Engineer: The starting design is a nanobody against a bacterial DUF5615 domain-containing protein.

The target sequence is MIFWVDAQLPPNLADWLRRTFKVEAYALRELGLHDADDLEIFKRAQQEGIVLISKDSDFVELLLRQQPPPQLLWVTCGNTTNQRLEELFDEVFTQALQLLVEGHVVVELADKS

The nanobody sequence is EVQLVESGGGVVQPGGSLRLSCAASGFTISFYTMHWVRQAPGKGPEWVSSISALGGRTLYADSVKGRFTISRDNSKNTLYLQMNSLRPEDTALYYCARTLIYFVTPDGPRLLFDYSSQGTLVTVSS

Structure prediction before any mutation:
Amino acid sequence: MIFWVDAQLPPNLADWLRRTFKVEAYALRELGLHDADDLEIFKRAQQEGIVLISKDSDFVELLLRQQPPPQLLWVTCGNTTNQRLEELFDEVFTQALQLLVEGHVVVELADKS
Amino acid sequence: EVQLVESGGGVVQPGGSLRLSCAASGFTISFYTMHWVRQAPGKGPEWVSSISALGGRTLYADSVKGRFTISRDNSKNTLYLQMNSLRPEDTALYYCARTLIYFVTPDGPRLLFDYSSQGTLVTVSS
């Protein structure tokens, strides 16, 4: 399972996920996709075991129309600091990972409010 | 238009079997997590079983493990629940539901259904 971190998220998030959760993860810039639009990103991600991490609801719409793969980790916590984002991931990512491994297509990470 | 239409309910004696069907249209069931849910008269909904979108993994409530089997036939776009060794406490309205989005918060995961069928009645009595 390989995570692709969208450009709207902090660029160091991929490295932090690798170090903290021991998962394979890349920022889109590391994949040569920094300037790609959502459709190009989605089409490149249409591979077994790819999970997109994004704040963008456009990927939910793409999954409804074009179907999995990929899976999506959809971050809806609003505008927040990088520190709060890391705290949220520290609280919930292990559960989100288990749901993705079980084959659920979209896992939404929300803060408690 | 998204539709889920179930069939196969009825009256059965204790120890008997029924097979419920849920035919889907307007979407492909293998791309959603699909569920069976039941509601006994005067009680709230009780989750029964799920089959995940990717990998087709099955989960069961403890009350039905070993007696019920969830399955799907992608060529017919249809979800099934095989119910064996039925008991009077299995009497309920049974409906199917789908989930695209699983929510996770610091308080834990929450299962939400983005579409549910109307249901079919199963009565287990002598």
């Amino acid at each position: 399972m390989i995570f692709w971190v969208d450009a709207q998220l902090p660029p160091n998030l991929a490295d932090w996920l690798r170090r903290t959760f021991k998962v394979e993860a890349y920022a889109l810039r590391e994949l040569g996709l920094h300037d790609a639009d959502d459709l190009e990103i989605f089409k490149r991600a249409q591979q077994e075991g790819i999970v997109l991490i994004s704040k963008d609801s456009d990927f939910v719409e793409l999954l409804l129309r074009q179907q999995p793969p990929p899976q999506l980790l959809w971050v809806t916590c609003g505008n927040t600091t990088n520190q709060r984002l890391e705290e949220l991931f520290d609280e919930v990512f292990t559960q989100a990972l288990q749901l993705l491994v079980e084959g659920h297509v979209v896992v939404e990470l929300a803060d408690k409010s | 238009e998204v539709q889920l239409v179930e069939s196969g309910g009825g009256v059965v004696q204790p120890g008997g079997s029924l097979r419920l069907s849920c035919a889907a249209s307007g979407f492909t069931i293998s791309f959603y997590t699909m569920h069976w849910v039941r509601q006994a008269p005067g009680k709230g909904p009780e989750w029964v079983s799920s089959i995940s979108a990717l990998g087709g993994r099955t989960l069961y409530a403890d009350s039905v493990k070993g007696r019920f089997t969830i399955s799907r036939d992608n060529s017919k776009n249809t979800l099934y629940l095989q119910m064996n060794s039925l008991r009077p406490e299995d009497t309920a309205l049974y409906y199917c539901a789908r989930t695209l989005i699983y929510f996770v918060t610091p308080d834990g995961p929450r299962l939400l259904f983005d579409y549910s069928s109307q249901g079919t009645l199963v009565t287990v009595s002598s």

How does it sit?

Analyst: Numbering sequentially along each chain, binder residues L100 to P106 run alongside a target strand, making backbone hydrogen bonds to its V106, E108 and A110. Binder F31, T33 and L54 meet target loops around P68 and H104. The structures and the effects of each mutation are all computed rather than measured.

Engineer: Binder L100 touches target L64, V105 and V106, with a backbone hydrogen bond to V106. Does L100D gain or lose affinity?

Analyst: It loses a great deal of predicted affinity, and no reliable pose emerges. A carboxylate is probably costly to bury among those hydrophobic residues.

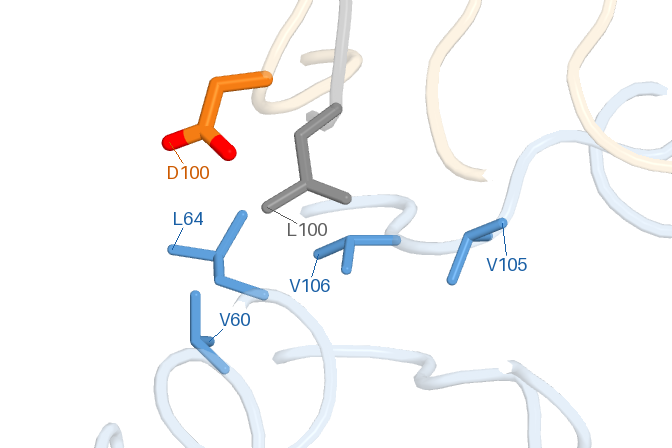
L100D is shown by target V60, L64, V105 and V106, with the old side chain gray, the new orange and target residues blue. Dashes in these pictures mark polar contacts in a single prediction; the discussion ignores those that don't recur across predictions.

Engineer: Imagine L100F in that same patch. How would affinity compare?

Analyst: Predicted affinity is comparable, so the start remains the incumbent, our best so far. Phenylalanine reaches target L63, L64 and V106 but gives up V105 and the backbone bond, apparently an even trade.

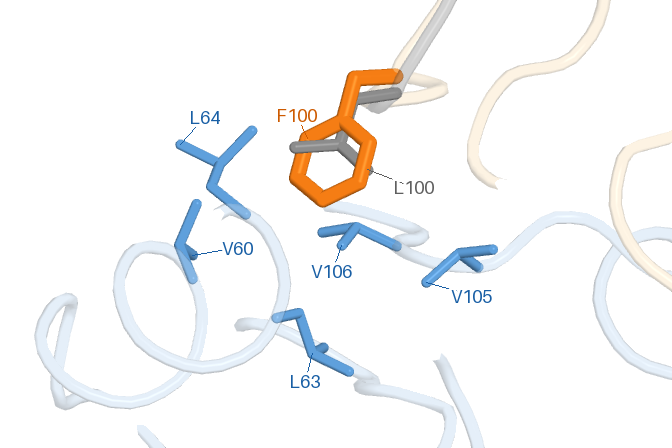
L100F is shown by target V60, L63, L64, V105 and V106.

Engineer: Does L100I, at the same spot, make the binder less effective?

Analyst: Yes, far less in the prediction, with no dependable pose. Since phenylalanine is tolerated, the trouble may be isoleucine's branch next to the backbone.

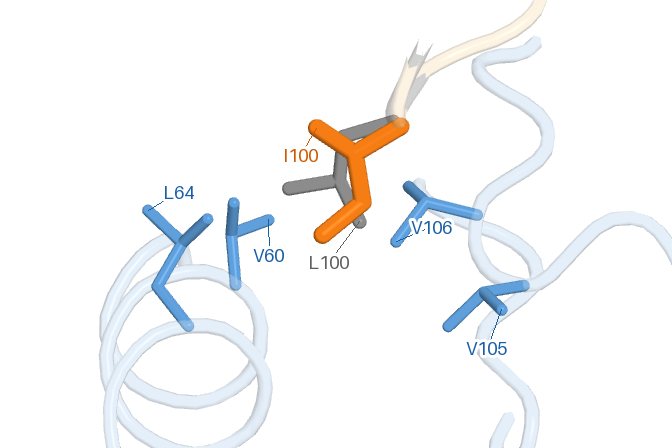
L100I is shown by target V60, L64, V105 and V106.

Engineer: Binder A53 only grazes target G103 and V105. Would A53Y compromise the hold?

Analyst: Yes, the predicted hold weakens, and the binder's placement becomes uncertain. There may be too little room for a ring.

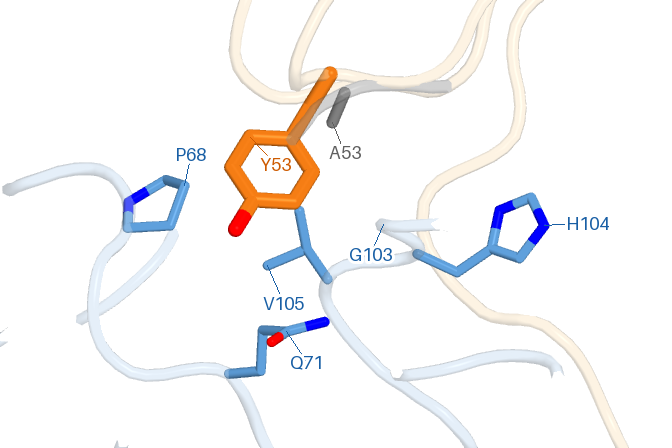
A53Y is shown by target P68, Q71, G103, H104 and V105.

Engineer: Binder F31 rests against target Q67 and P68. Is F31Y an improvement?

Analyst: No, it is a predicted step backward. The added hydroxyl may be hard to accommodate, though there is no trustworthy pose to show why.

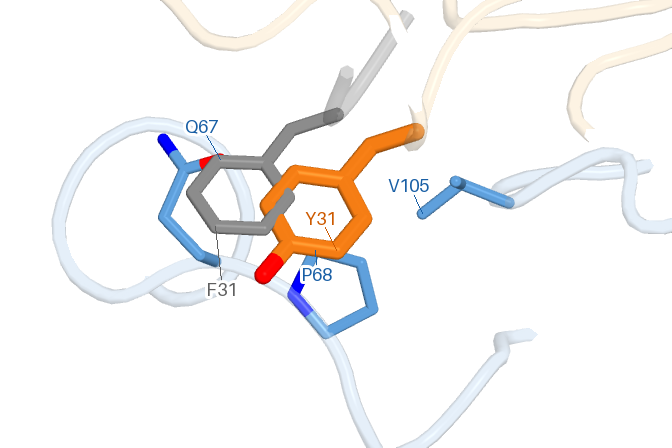
F31Y is shown by target Q67, P68 and V105.

Engineer: Binder V104 touches target V92 and L109, and its backbone bonds to E108 and A110. Does V104I gain or lose affinity?

Analyst: It loses predicted affinity, and its pose is unresolved. One extra carbon may overfill a snug site.

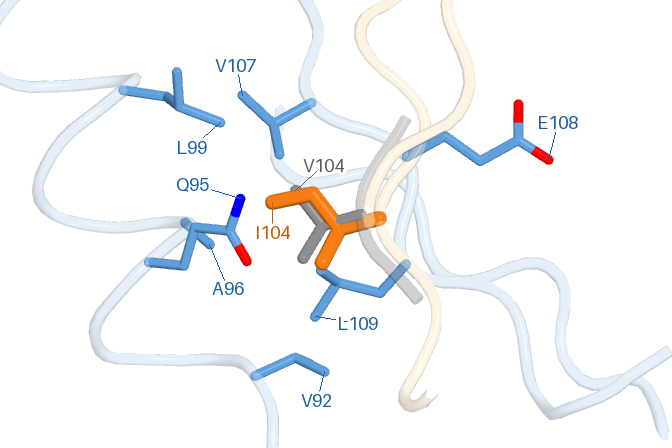
V104I is shown by target V92, Q95, A96, L99, V107, E108 and L109.

Engineer: Binder F103 lies against target E108. With only F103R changed, how would affinity compare?

Analyst: Predicted affinity is higher, making this the incumbent. Arginine forms a salt bridge with target E108 and also touches A110, although binder V104 loses target L109. A positive charge probably suits this acidic neighbor better than a ring does.

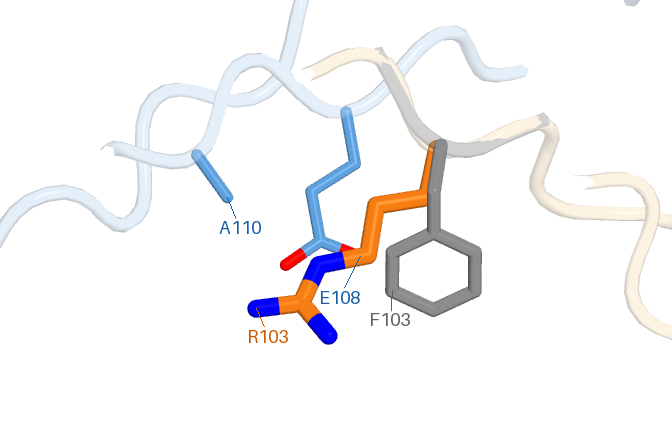
F103R is shown by target E108 and A110.

Engineer: With R103 in place, binder L100 still meets target L64, V105 and V106. Does L100D make this version less effective?

Analyst: Yes, predicted binding is far poorer, again without a reliable pose. The new salt bridge apparently cannot offset a charge in the hydrophobic patch.

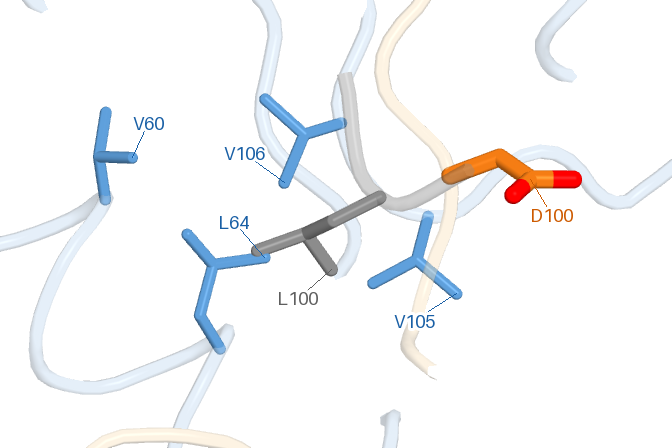
L100D is shown by target V60, L64, V105 and V106.

Engineer: Binder Y102 touches target L99 and H104, with backbone bonds to V106 and E108. Would Y102D compromise the hold?

Analyst: Probably not; the predicted hold is about the same, and tyrosine stays. Aspartate loses target L99 but hydrogen-bonds to H104 and keeps both backbone bonds, while binder L100 loses target V105. The backbone pairing may matter more than the ring.

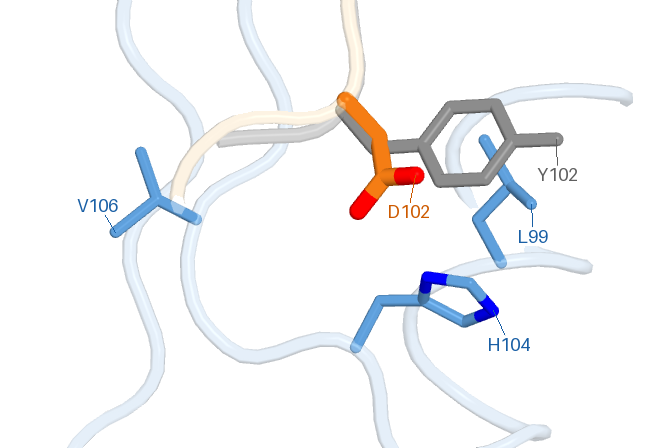
Y102D is shown by target L99, H104 and V106.

Engineer: Back at binder A53, which brushes target G103 and V105, is A53N an improvement?

Analyst: No, predicted binding declines. Asparagine hydrogen-bonds to the backbone of target G103, but binder S52 loses target E102 and G103, and binder L54 loses target Q71. As with tyrosine, extra bulk seems to unsettle this loop.

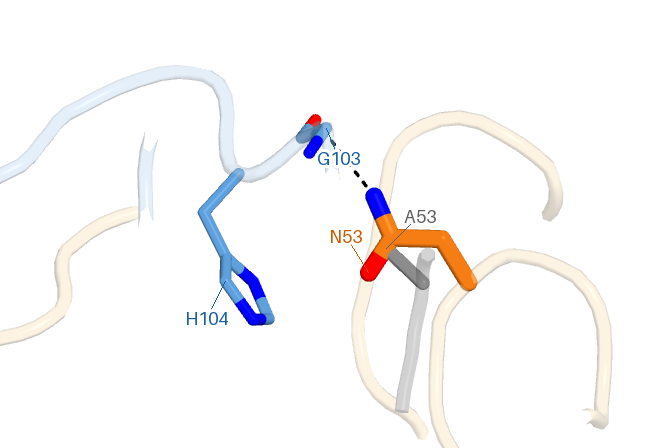
A53N is shown by target G103 and H104, with the old binder laid onto the new pose.

Engineer: Binder I101 sits against target W74 and V106. Does I101M gain or lose affinity?

Analyst: It loses predicted affinity. Methionine touches the same two residues, so the contacts don't explain it; a more flexible side chain may cost more to hold still.

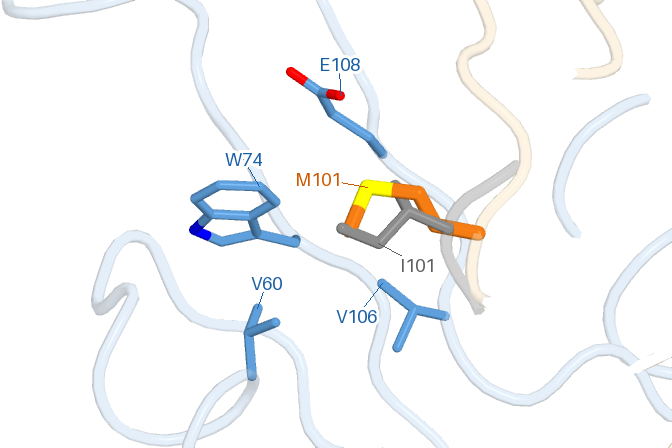
I101M is shown by target V60, W74, V106 and E108.

Engineer: Imagine the incumbent with F31I, replacing the ring against target Q67 and P68. How would affinity compare?

Analyst: Predicted affinity is much higher, and F31I is carried forward. Isoleucine keeps target P68 and reaches L63, L64 and V105. Binder S30 gains a hydrogen bond to target Q67 and binder L54 gains target V105, while binder V104 loses target Q95. A compact aliphatic side chain probably fits this hydrophobic patch better than either ring.

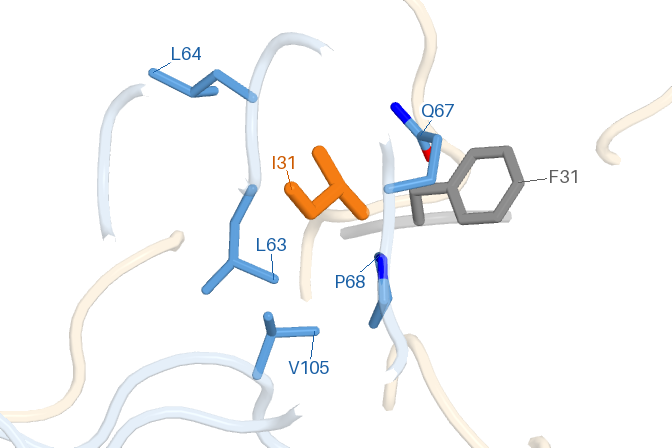
F31I is shown by target L63, L64, Q67, P68 and V105.

Engineer: Binder F113 has no consistent target contact. Does F113Y make the binder less effective?

Analyst: No, it is predicted to be about equally effective, and the incumbent stands. Tyrosine also makes no lasting contact, which probably explains the indifference.

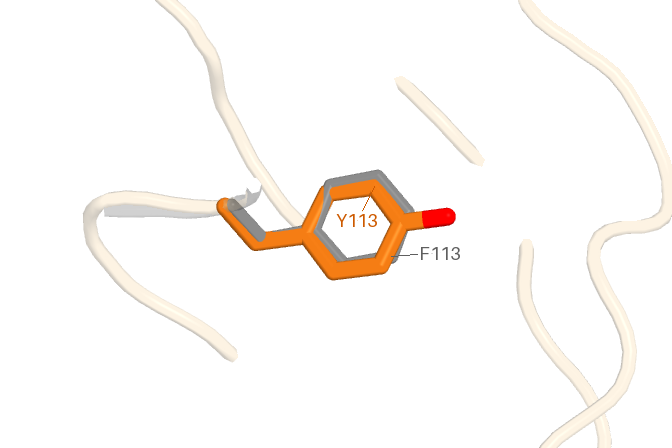
F113Y is shown with no target residue close enough to draw.

Engineer: Binder L111 also lacks a consistent target contact. Would L111P compromise the hold?

Analyst: Unlikely; the predicted hold tightens, and P111 joins the incumbent. Proline has no regular contact either, so contacts don't explain the gain. It may stiffen the long binding loop in a useful shape.

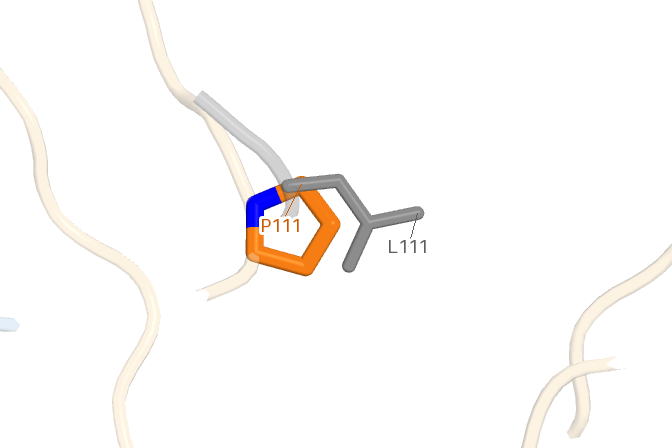
L111P is shown with no target residue close enough to draw.

Engineer: Binder T33 touches target H104 and hydrogen-bonds to it. Is T33L an improvement?

Analyst: No, it is a large predicted step backward. Leucine keeps the contact but cannot make that hydrogen bond. Binder L54 loses target P68, and binder L100 loses target V105 and its backbone bond to V106. New contacts, including a salt bridge from binder R57 to target E102, apparently cannot compensate. The site seems to favor a small polar group.

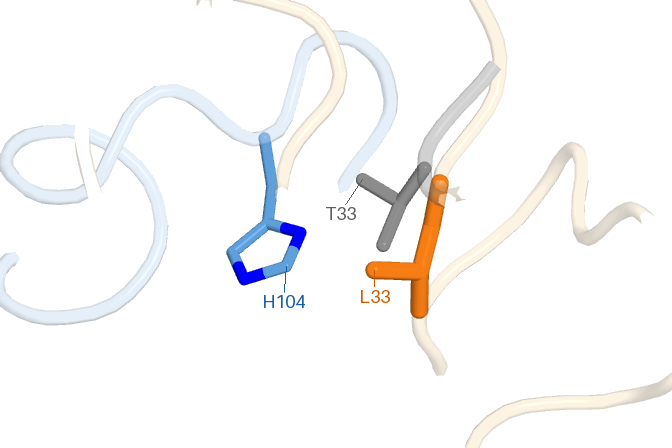
T33L is shown by target H104.

Engineer: Binder Y32 only skims target L64. Does Y32R gain or lose affinity?

Analyst: Predicted affinity falls sharply. Arginine skims the same residue, but binder I31 trades target L63 and V105 for Q67, and binder P109 loses target Q95. Tyrosine may serve to position its neighbor.

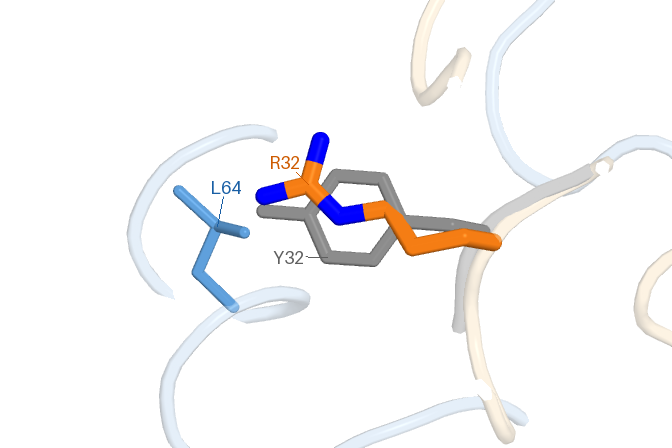
Y32R is shown by target L64.

Engineer: Picture Y102H, changing the ring against target L99 and H104. How would affinity compare?

Analyst: Predicted affinity is roughly unchanged, so tyrosine stays. Histidine keeps those contacts and both backbone bonds, though binder P109 loses target Q95. Like the aspartate trial, this suggests the backbone does most of the work here.

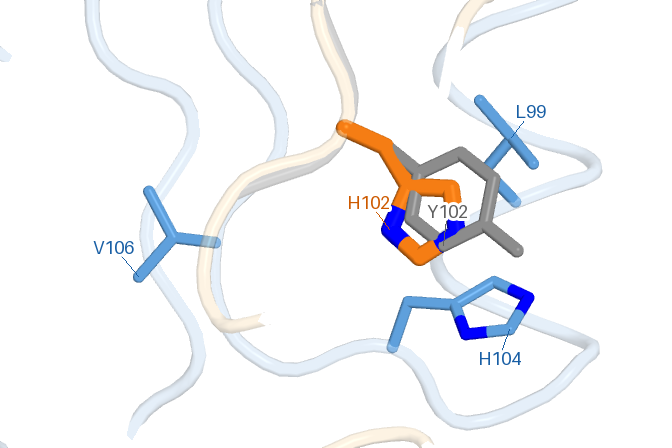
Y102H is shown by target L99, H104 and V106.

Engineer: Binder L54 touches target P68, Q71, G103 and V105, with a backbone bond to G103. Does L54I make the binder less effective?

Analyst: No, predicted binding is on par, and leucine stays. Isoleucine preserves all those contacts, although binder P109 loses target Q95. Either shape seems to fit.

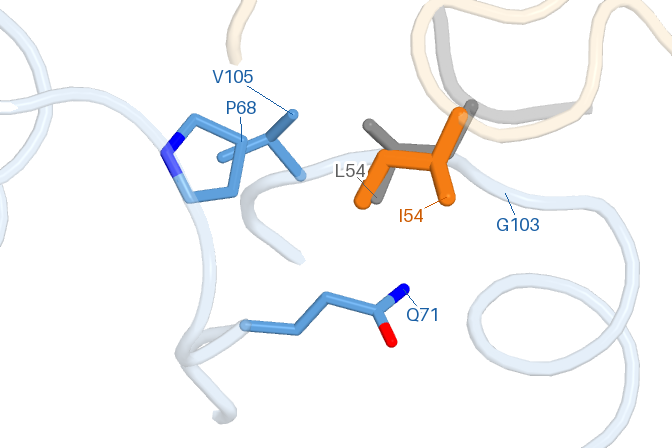
L54I is shown by target P68, Q71, G103 and V105.

Engineer: Which design is best overall?

Analyst: The one carrying F31I, F103R and L111P, which has a confidently modelled interface and is predicted to bind far better than the start.

Its sequence is EVQLVESGGGVVQPGGSLRLSCAASGFTISIYTMHWVRQAPGKGPEWVSSISALGGRTLYADSVKGRFTISRDNSKNTLYLQMNSLRPEDTALYYCARTLIYRVTPDGPRPLFDYSSQGTLVTVSS

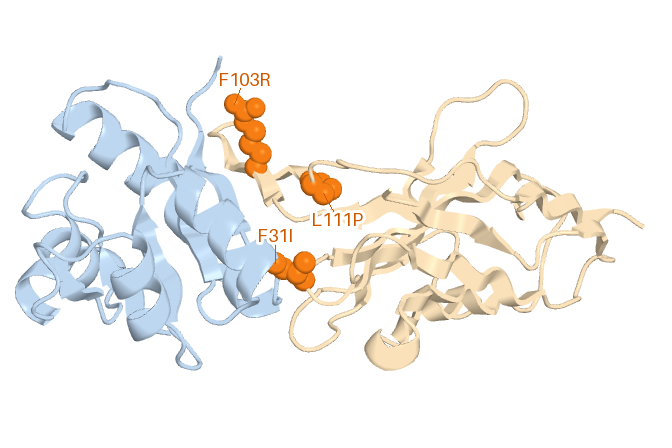
The whole final complex shows the target pale blue, the binder pale orange and the side chains that differ from the start as orange spheres.

Engineer: What does this target want from a binder?

Analyst: The predictions favor a loop whose backbone pairs with target V106, E108 and A110 through binder positions 100, 102 and 104. Along that loop they favor leucine or phenylalanine at 100, isoleucine at 101, valine at 104, and arginine at 103 facing target E108. Position 102 accepts tyrosine, histidine or aspartate.

Elsewhere on the binder, they favor isoleucine at 31 against the target's hydrophobic patch, threonine at 33 for target H104, and leucine or isoleucine at 54. Binder Y32 and P111 seem to help indirectly.

They disfavor aspartate or isoleucine at binder position 100, aromatic rings at 31, arginine at 32, leucine at 33, methionine at 101, and added bulk at 53 or 104.